# Side-chain swaps in an antibody Fv against ThiS

The target was the sulfur carrier protein ThiS from *Saccharospirillum*: MKILCNGDHLEVASETTLDVALSDYLNSPGAAAQGGLAVACNGEVVPRHQWSHWLLAEGDRLELFTAVAGG

The starting Fv had a heavy chain (HC) and a light chain (LC), each numbered sequentially: VH: QVQLVQSGAEVKKPGSSVKVSCKASGGTFSYYVHHWVRQAPGQGLEYLGYILPQQDRINYNEKFKGRVTITADKSTSTAYMELSSLRSEDTAVYYCARRGDDSSYSSFAYWGQGTMVTVSS VL: DVVMTQSPLSLPVTLGQPASISCRSSQSLLSTYGYILLYWFQQRPGQSPRRLIYKASNRDSGVPDRFSGSGSGTDFTLKISRVEAEDVGVYYCMQGFSDPHTFGQGTKLEIK

In silico complex, binder last:
């Protein structure tokens, strides 16, 4: 299936979870586990504890942004 | 400890509808995809679709999209599958299944006991 | 839809001997991140299906180590190193790569 991540097209398999898609997009295993990253799916911010259970669907739009701490 | 308990067997007439329930226990219902699959007597498995209750995200096998409706009730931890305009070829055991609670791609880890739906005149 | 083709469809096996079931997909099941989205299920007579193998080669908890899965791309194999009486049933492969999920036709394993 195809999704958008910060305007970039990604092709991912059925039942891909958000944590896997983010790690693939950032080109690093476990990158999604690093602090300071937030993500919205179709305009809804997804809490980090749900990333491993948040299934993606055809046409989902992901927006990644830095959760600013101290500044 | 995850259990999926389905509603009892049903006998239906052609042209009517059936709604099968699948009550989940032993986990956080809303976070997990619930799948529906059927098996006609002596035949293989056929996929119907899924729901992710947290997002009310639903996907149907296009083959059934005009006749199948999948819903969920988060307050009772119950998924439903309704098949309308029943025909004799819809006679089958209907199963619900849930993804696993480990990492990605843990599909169909838990299965309900099945619900026999018989369509006859 | 991705077509899943199993062979053989009927598999009589002598108790204690190995068994091998093939499954072929009409397209690659390898995801971009390197996961192979192929699953094996066992359905004993009169029971619901039970997942044996996920991601082509990972055994589920409680599945005996005589069951193993292998393969990549489009060609996959389920092996039983030594068939026991409790292994009688129908075995299905399923692809999880594309919607809708699709199953092979099933392979009926019997003790001869």
């Amino acid at each position: 299936m195809k999704i958008l991540c910060n305007g970039d097209h990604l092709e991912v398999a059925s039942e891909t979870t958000l944590d896997v898609a983010l790690s693939d997009y950032l080109n690093s295993p476990g990158a999604a586990a690093q602090g300071g990253l937030a993500v919205a799916c179709n305009g809804e911010v997804v809490p980090r504890h749900q990333w491993s259970h948040w299934l993606l669907a055809e046409g989902d739009r992901l927006e990644l942004f830095t959760a600013v701490a101290g500044g | 400890q995850v259990q999926l308990v389905q509603s009892g067997a049903e006998v239906k007439k052609p042209g009517s509808s059936v709604k099968v329930s699948c009550k989940a226990s032993g986990g956080t219902f809303s976070y997990y995809v619930h799948h529906w699959v059927r098996q006609a007597p002596g035949q293989g498995l056929e996929y119907l679709g899924y729901i992710l209750p947290q997002q009310d995200r639903i996907n149907y096998n296009e083959k059934f999209k005009g006749r199948v409706t999948i819903t969920a009730d988060k307050s009772t931890s119950t998924a439903y599958m309704e098949l309308s305009s029943l025909r004799s070829e819809d006679t089958a055991v209907y199963y619900c299944a849930r993804r696993g609670d480990d990492s990605s791609y843990s599909s169909f880890a838990y299965w309900g006991q099945g619900t026999m739906v018989t369509v006859s005149s | 839809d991705v077509v899943m083709t199993q062979s053989p469809l009927s598999l009589p096996v002598t108790l204690g001997q190995p068994a091998s079931i093939s499954c072929r997909s009409s397209q690659s099941l390898l995801s971009t991140y390197g996961y192979i989205l192929l699953y094996w299920f066992q359905q004993r007579p009169g029971q619901s299906p039970r997942r044996l193998i996920y991601k082509a080669s990972n055994r589920d908890s409680g599945v005996p180590d005589r069951f193993s899965g292998s393969g990549s791309g489009t060609d996959f194999t389920l092996k039983i190193s030594r068939v026991e009486a409790e292994d009688v049933g129908v075995y299905y492969c399923m692809q999880g790569f594309s919607d809708p999920h699709t199953f092979g036709q099933g392979t009926k394993l019997e003790i001869k």

All structures and binding outcomes here were computed, not measured.

## Trial 1: HC H35→R

The HC H35→R variant was predicted to be a worse binder than the starting design. In CDR-H1, the histidine had hydrogen-bonded to target E15. Arginine could in principle pair with that glutamate, but it may have been too long for the space; the variant could not be placed reliably.

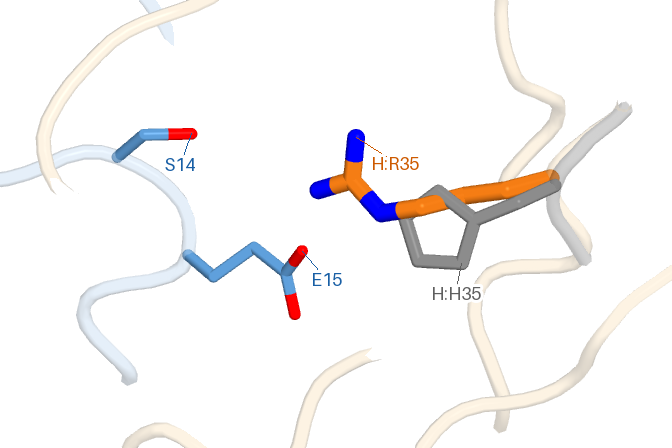
HC H35→R laid onto the earlier pose near target S14 and E15, with the old side chain gray, the new one orange and target residues blue. Dashes in these pictures mark polar contacts in a single prediction; the description keeps to bonds found in a majority of the models.

## Trial 2: HC R57→Q + HC Y105→F

In predicted binding, this pair was neither a gain nor a loss, so the starting design stayed. In CDR-H2, Q57 gave up arginine's salt bridge to target D60, still lay against A57, and hydrogen-bonded to the backbone of L56 instead of L55. In CDR-H3, F105 lost the hydrogen bond to target T16 but kept its ring against E15, T16 and V20. The retained packing may have been enough.

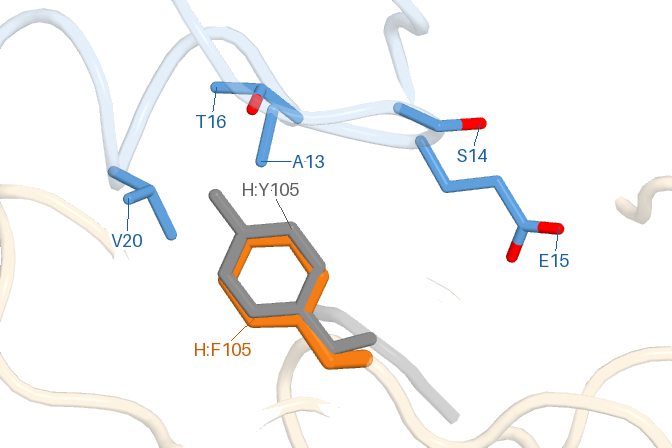
HC Y105→F beside target E15, T16 and V20.

## Trial 3: HC Y32→E

Judged against the starting design, the HC Y32→E variant's modelled hold was far looser. This CDR-H1 tyrosine had rested against target H53. No dependable structure emerged, but a flexible, charged glutamate probably could not replace the ring's flat surface.

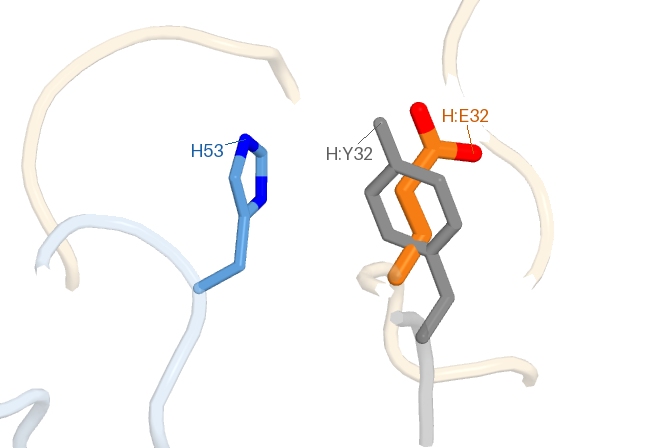
HC Y32→E beside target H53.

## Trial 4: HC V33→I + LC Y35→P

This variant was expected to bind worse than the starting design. HC V33, in CDR-H1, had leaned on target L55, while LC Y35, in CDR-L1, had no consistent target contact. Proline restricts the backbone and can distort a loop, but the variant's placement was uncertain and the trial did not separate the swaps.

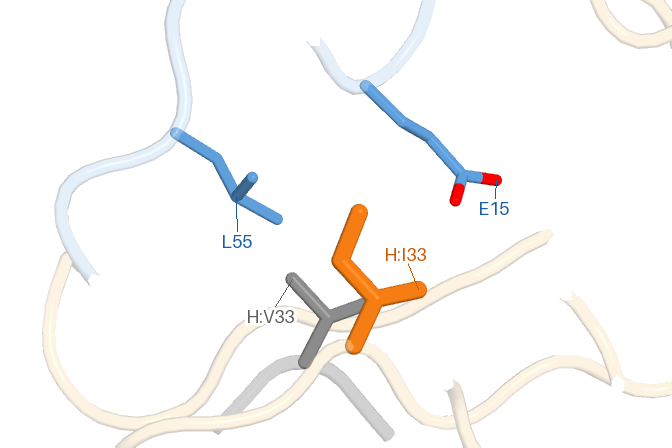
HC V33→I near target E15 and L55.

## Trial 5: HC R99→L

In computed binding, HC R99→L was a large step backward from the starting design. This CDR-H3 arginine had only grazed target E15, T17, S52 and L55, and the variant had no trustworthy pose, so contacts explained little. A hydrophobic side chain may have been unsuited to these mostly polar neighbours.

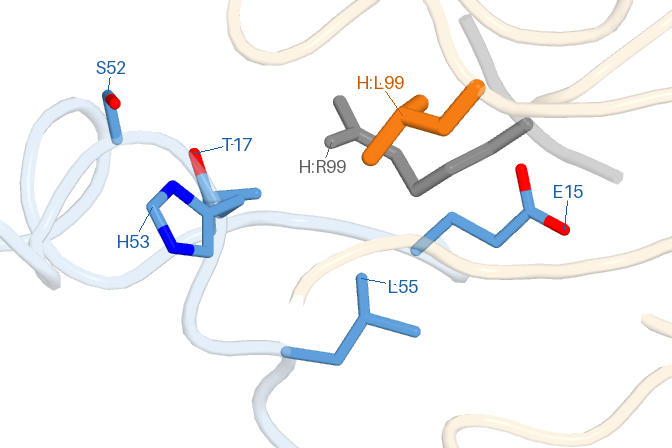
HC R99→L among target E15, T17, S52, H53 and L55.

## Trial 6: HC R57→E + LC Y33→V

This variant's predicted hold was far looser than the starting design's. HC R57 had formed a salt bridge with target D60, and LC Y33, in CDR-L1, had lain against target V20 and D24. Glutamate would plausibly repel D60, but with paired swaps and no reliable structure, the cause remained open.

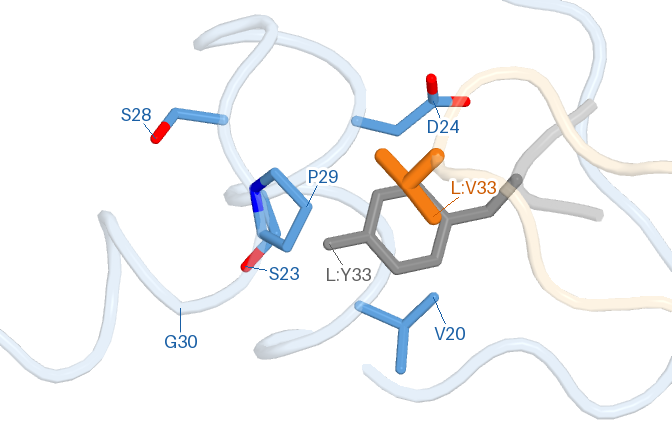
LC Y33→V near target V20 and D24.

## Trial 7: LC Y33→S

The LC Y33→S variant was predicted to be a better binder than the start and became the best design so far. Where tyrosine had pressed against target V20 and D24, serine only brushed them. Reduced contact does not itself explain a gain; perhaps a small polar residue relieved crowding beside the aspartate.

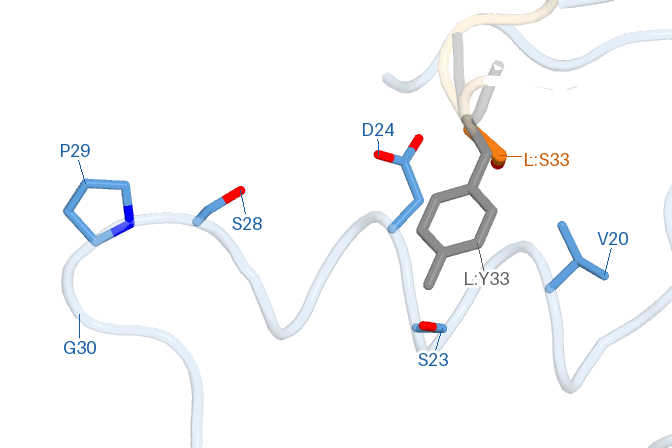
LC Y33→S near target V20 and D24.

## Trial 8: HC H34→R + LC F97→Y

In modelled binding, this pair was about level with the best design so far and was not kept. Neither residue at HC position 34, in CDR-H1, steadily touched the target. In CDR-L3, Y97 preserved phenylalanine's packing against target A13 and its backbone-to-backbone hydrogen bond with S14. Elsewhere, HC Y50 and HC Q55 lost their packing against target L55.

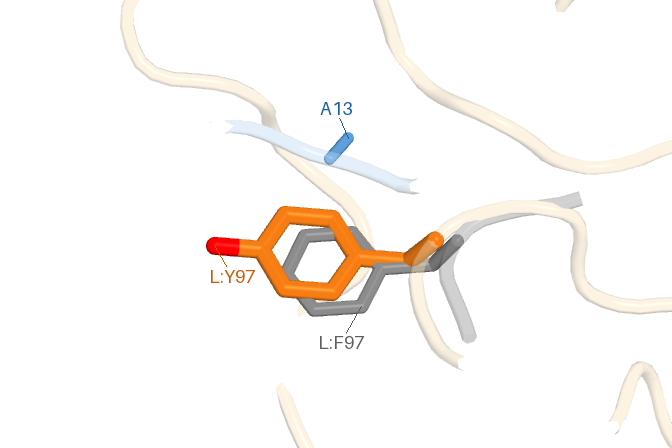
LC F97→Y beside target A13.

## Trial 9: LC G96→A

The LC G96→A variant's computed hold was neither firmer nor looser than that of the best design so far, and glycine stayed. This CDR-L3 position had skimmed target S14, and alanine also reached E15 lightly, while HC R57 gained packing against target L55. The added methyl group seemed to fit without contributing much.

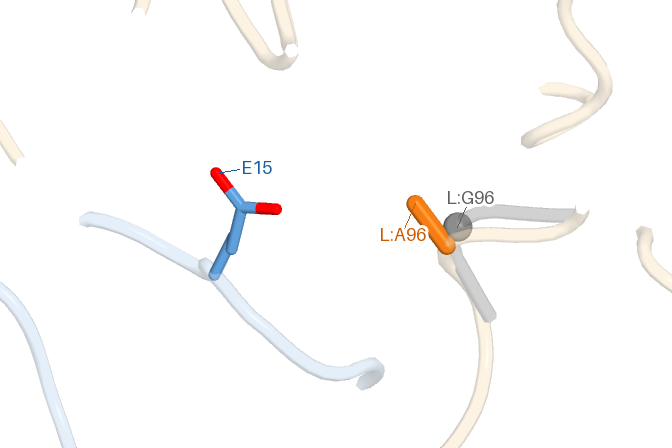
LC G96→A beside target E15.

## Trial 10: LC F97→T

The LC F97→T variant was predicted to be a far worse binder than the best design so far. Phenylalanine had covered target A13 while its backbone bonded to that of S14. The variant could not be positioned with confidence, but since tyrosine had preserved these contacts, a short, branched threonine probably lacked the necessary ring surface.

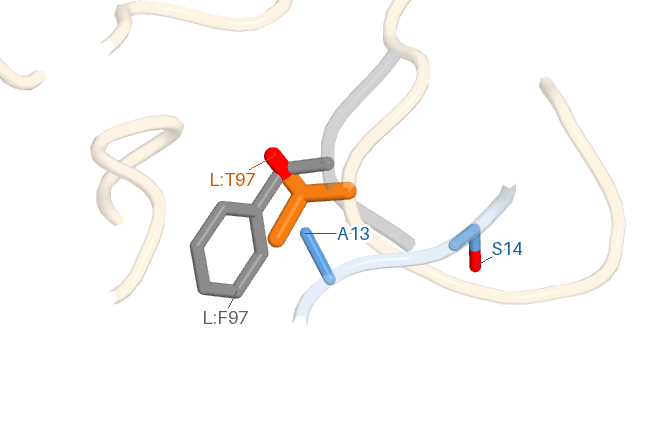
LC F97→T beside target A13 and S14.

## Trial 11: HC R99→N + LC F97→Y

In predicted binding, this pair improved on the best design so far, and both swaps were carried forward. HC R99, which by then hydrogen-bonded to the backbone of target S52, gave way to an asparagine bonded to target E15, while HC H35 lost its own bond to E15. LC Y97 kept the contacts with target A13 and S14.

Unlike leucine, asparagine can donate hydrogen bonds to a carboxylate, which may explain their different fates. Neither swap in this pair was tested alone, however, so the credit belonged to them jointly.

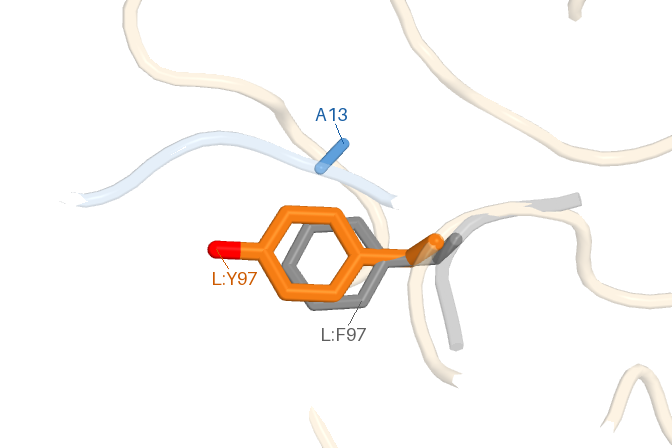
LC F97→Y next to target A13.

## Trial 12: HC L52→H

Judged against the best design so far, the HC L52→H variant's modelled hold was firmer, and the swap was kept. This CDR-H2 leucine had sat against target L55. Histidine did too, and added a hydrogen bond to the backbone of target H53. The gain probably came from a ring able to supply packing and a polar bond together.

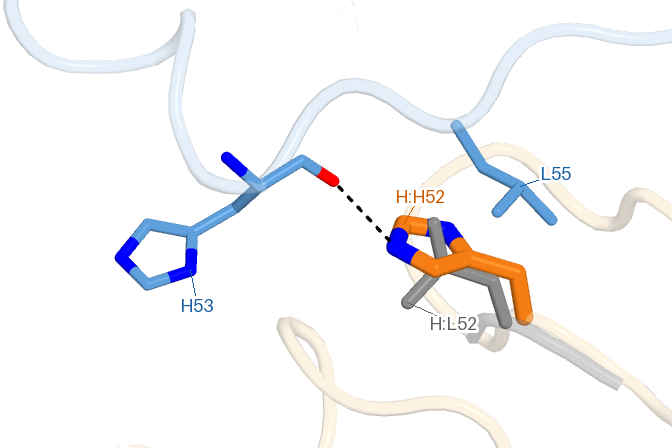
HC L52→H beside target H53 and L55.

## Trial 13: LC S31→R

The LC S31→R variant was expected to bind far worse than the best design so far. In CDR-L1, serine had scarcely reached target A13, whereas arginine lay against it and bonded to the S14 backbone. Elsewhere, though, HC H52 lost its packing against target L55, HC N99 lost its bond to target E15, and HC Y31 moved from target H53 to H49 and Q50. The bulky arginine apparently gained local contacts by displacing the wider interface.

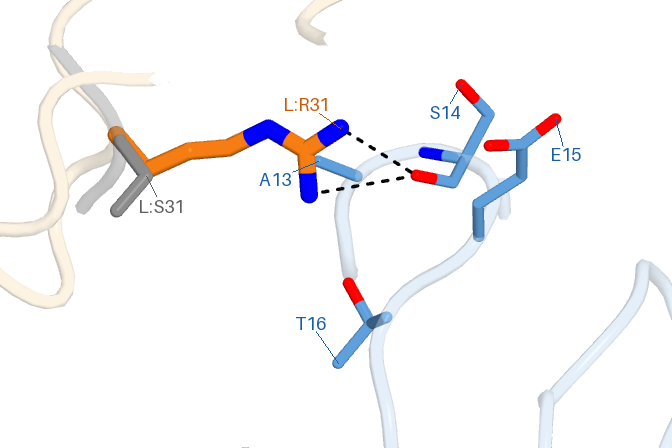
LC S31→R near target A13 and S14, with the old binder laid onto the new pose.

## Trial 14: HC V33→I

In computed binding, HC V33→I was neither a gain nor a loss relative to the best design so far, so valine stayed. Isoleucine still met target L55 and also reached E15, to no evident benefit. This tolerance suggested that LC Y35→P had caused the loss in trial 4, although the surrounding design had since changed.

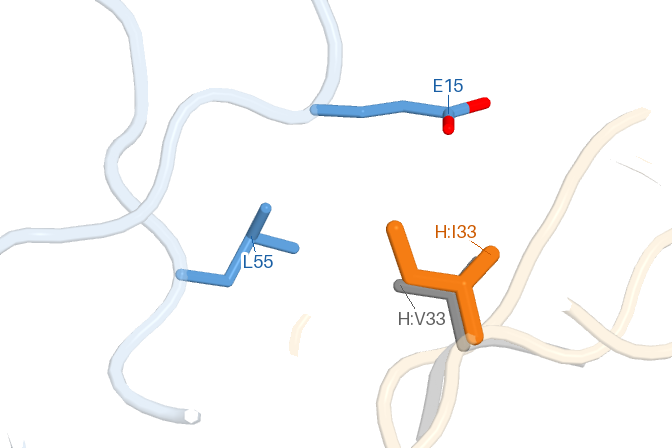
HC V33→I beside target E15 and L55.

## Trial 15: LC D99→S

The LC D99→S variant's predicted hold about matched that of the best design so far, and the swap was not kept. This CDR-L3 aspartate had hydrogen-bonded to target S14, which serine only grazed. HC Y105 also traded packing against target E15 for A13, and HC S107 lost its bond to E15. These contacts seemed dispensable in this setting.

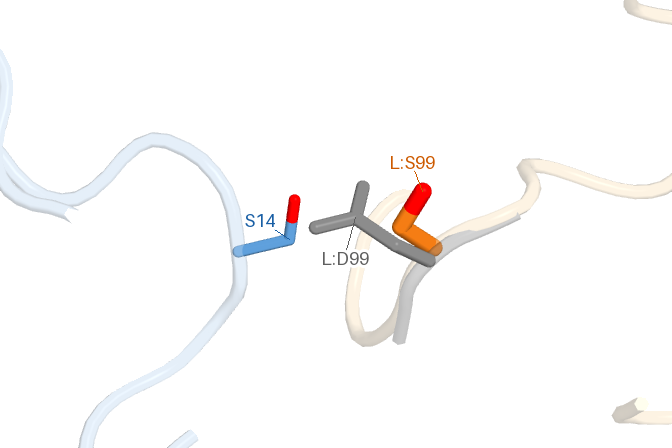
LC D99→S beside target S14.

## The final design

The best design overall came from trial 12 and carried HC L52→H + HC R99→N + LC Y33→S + LC F97→Y. It was predicted to bind far better than the start, with a confidently modelled interface.

Its sequence was: VH: QVQLVQSGAEVKKPGSSVKVSCKASGGTFSYYVHHWVRQAPGQGLEYLGYIHPQQDRINYNEKFKGRVTITADKSTSTAYMELSSLRSEDTAVYYCARNGDDSSYSSFAYWGQGTMVTVSS VL: DVVMTQSPLSLPVTLGQPASISCRSSQSLLSTSGYILLYWFQQRPGQSPRRLIYKASNRDSGVPDRFSGSGSGTDFTLKISRVEAEDVGVYYCMQGYSDPHTFGQGTKLEIK

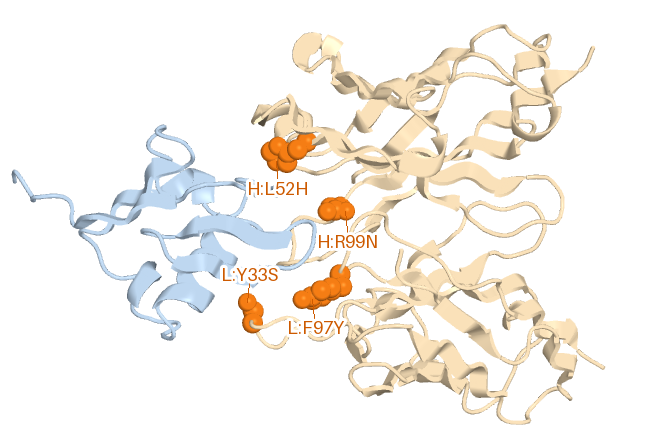
The final complex, with the target pale blue, the binder pale orange and side chains that differ from the start as orange spheres.

## What ThiS wants from a binder

Around target H53 and L55, the predictions favored an aromatic ring at HC 32, valine or isoleucine at HC 33, and a histidine at HC 52 that both packed and hydrogen-bonded. Along target A13 to E15, they favored an aromatic residue at LC 97 and a polar hydrogen-bond donor at HC 99, with tyrosine and asparagine the best pairing tried. HC Y105, HC S107 and LC H101 completed the surroundings of target E15. Beside target V20 and D24, a small serine at LC 33 was preferred to tyrosine.

The predictions disfavored arginine at HC 35 or LC 31, leucine at HC 99, and loss of the ring at HC 32 or LC 97. Glutamate at HC 57 and proline at LC 35 were also suspect, though each was tried only in a pair. Extra local contact was no advantage when it came with disruption across the rest of the interface.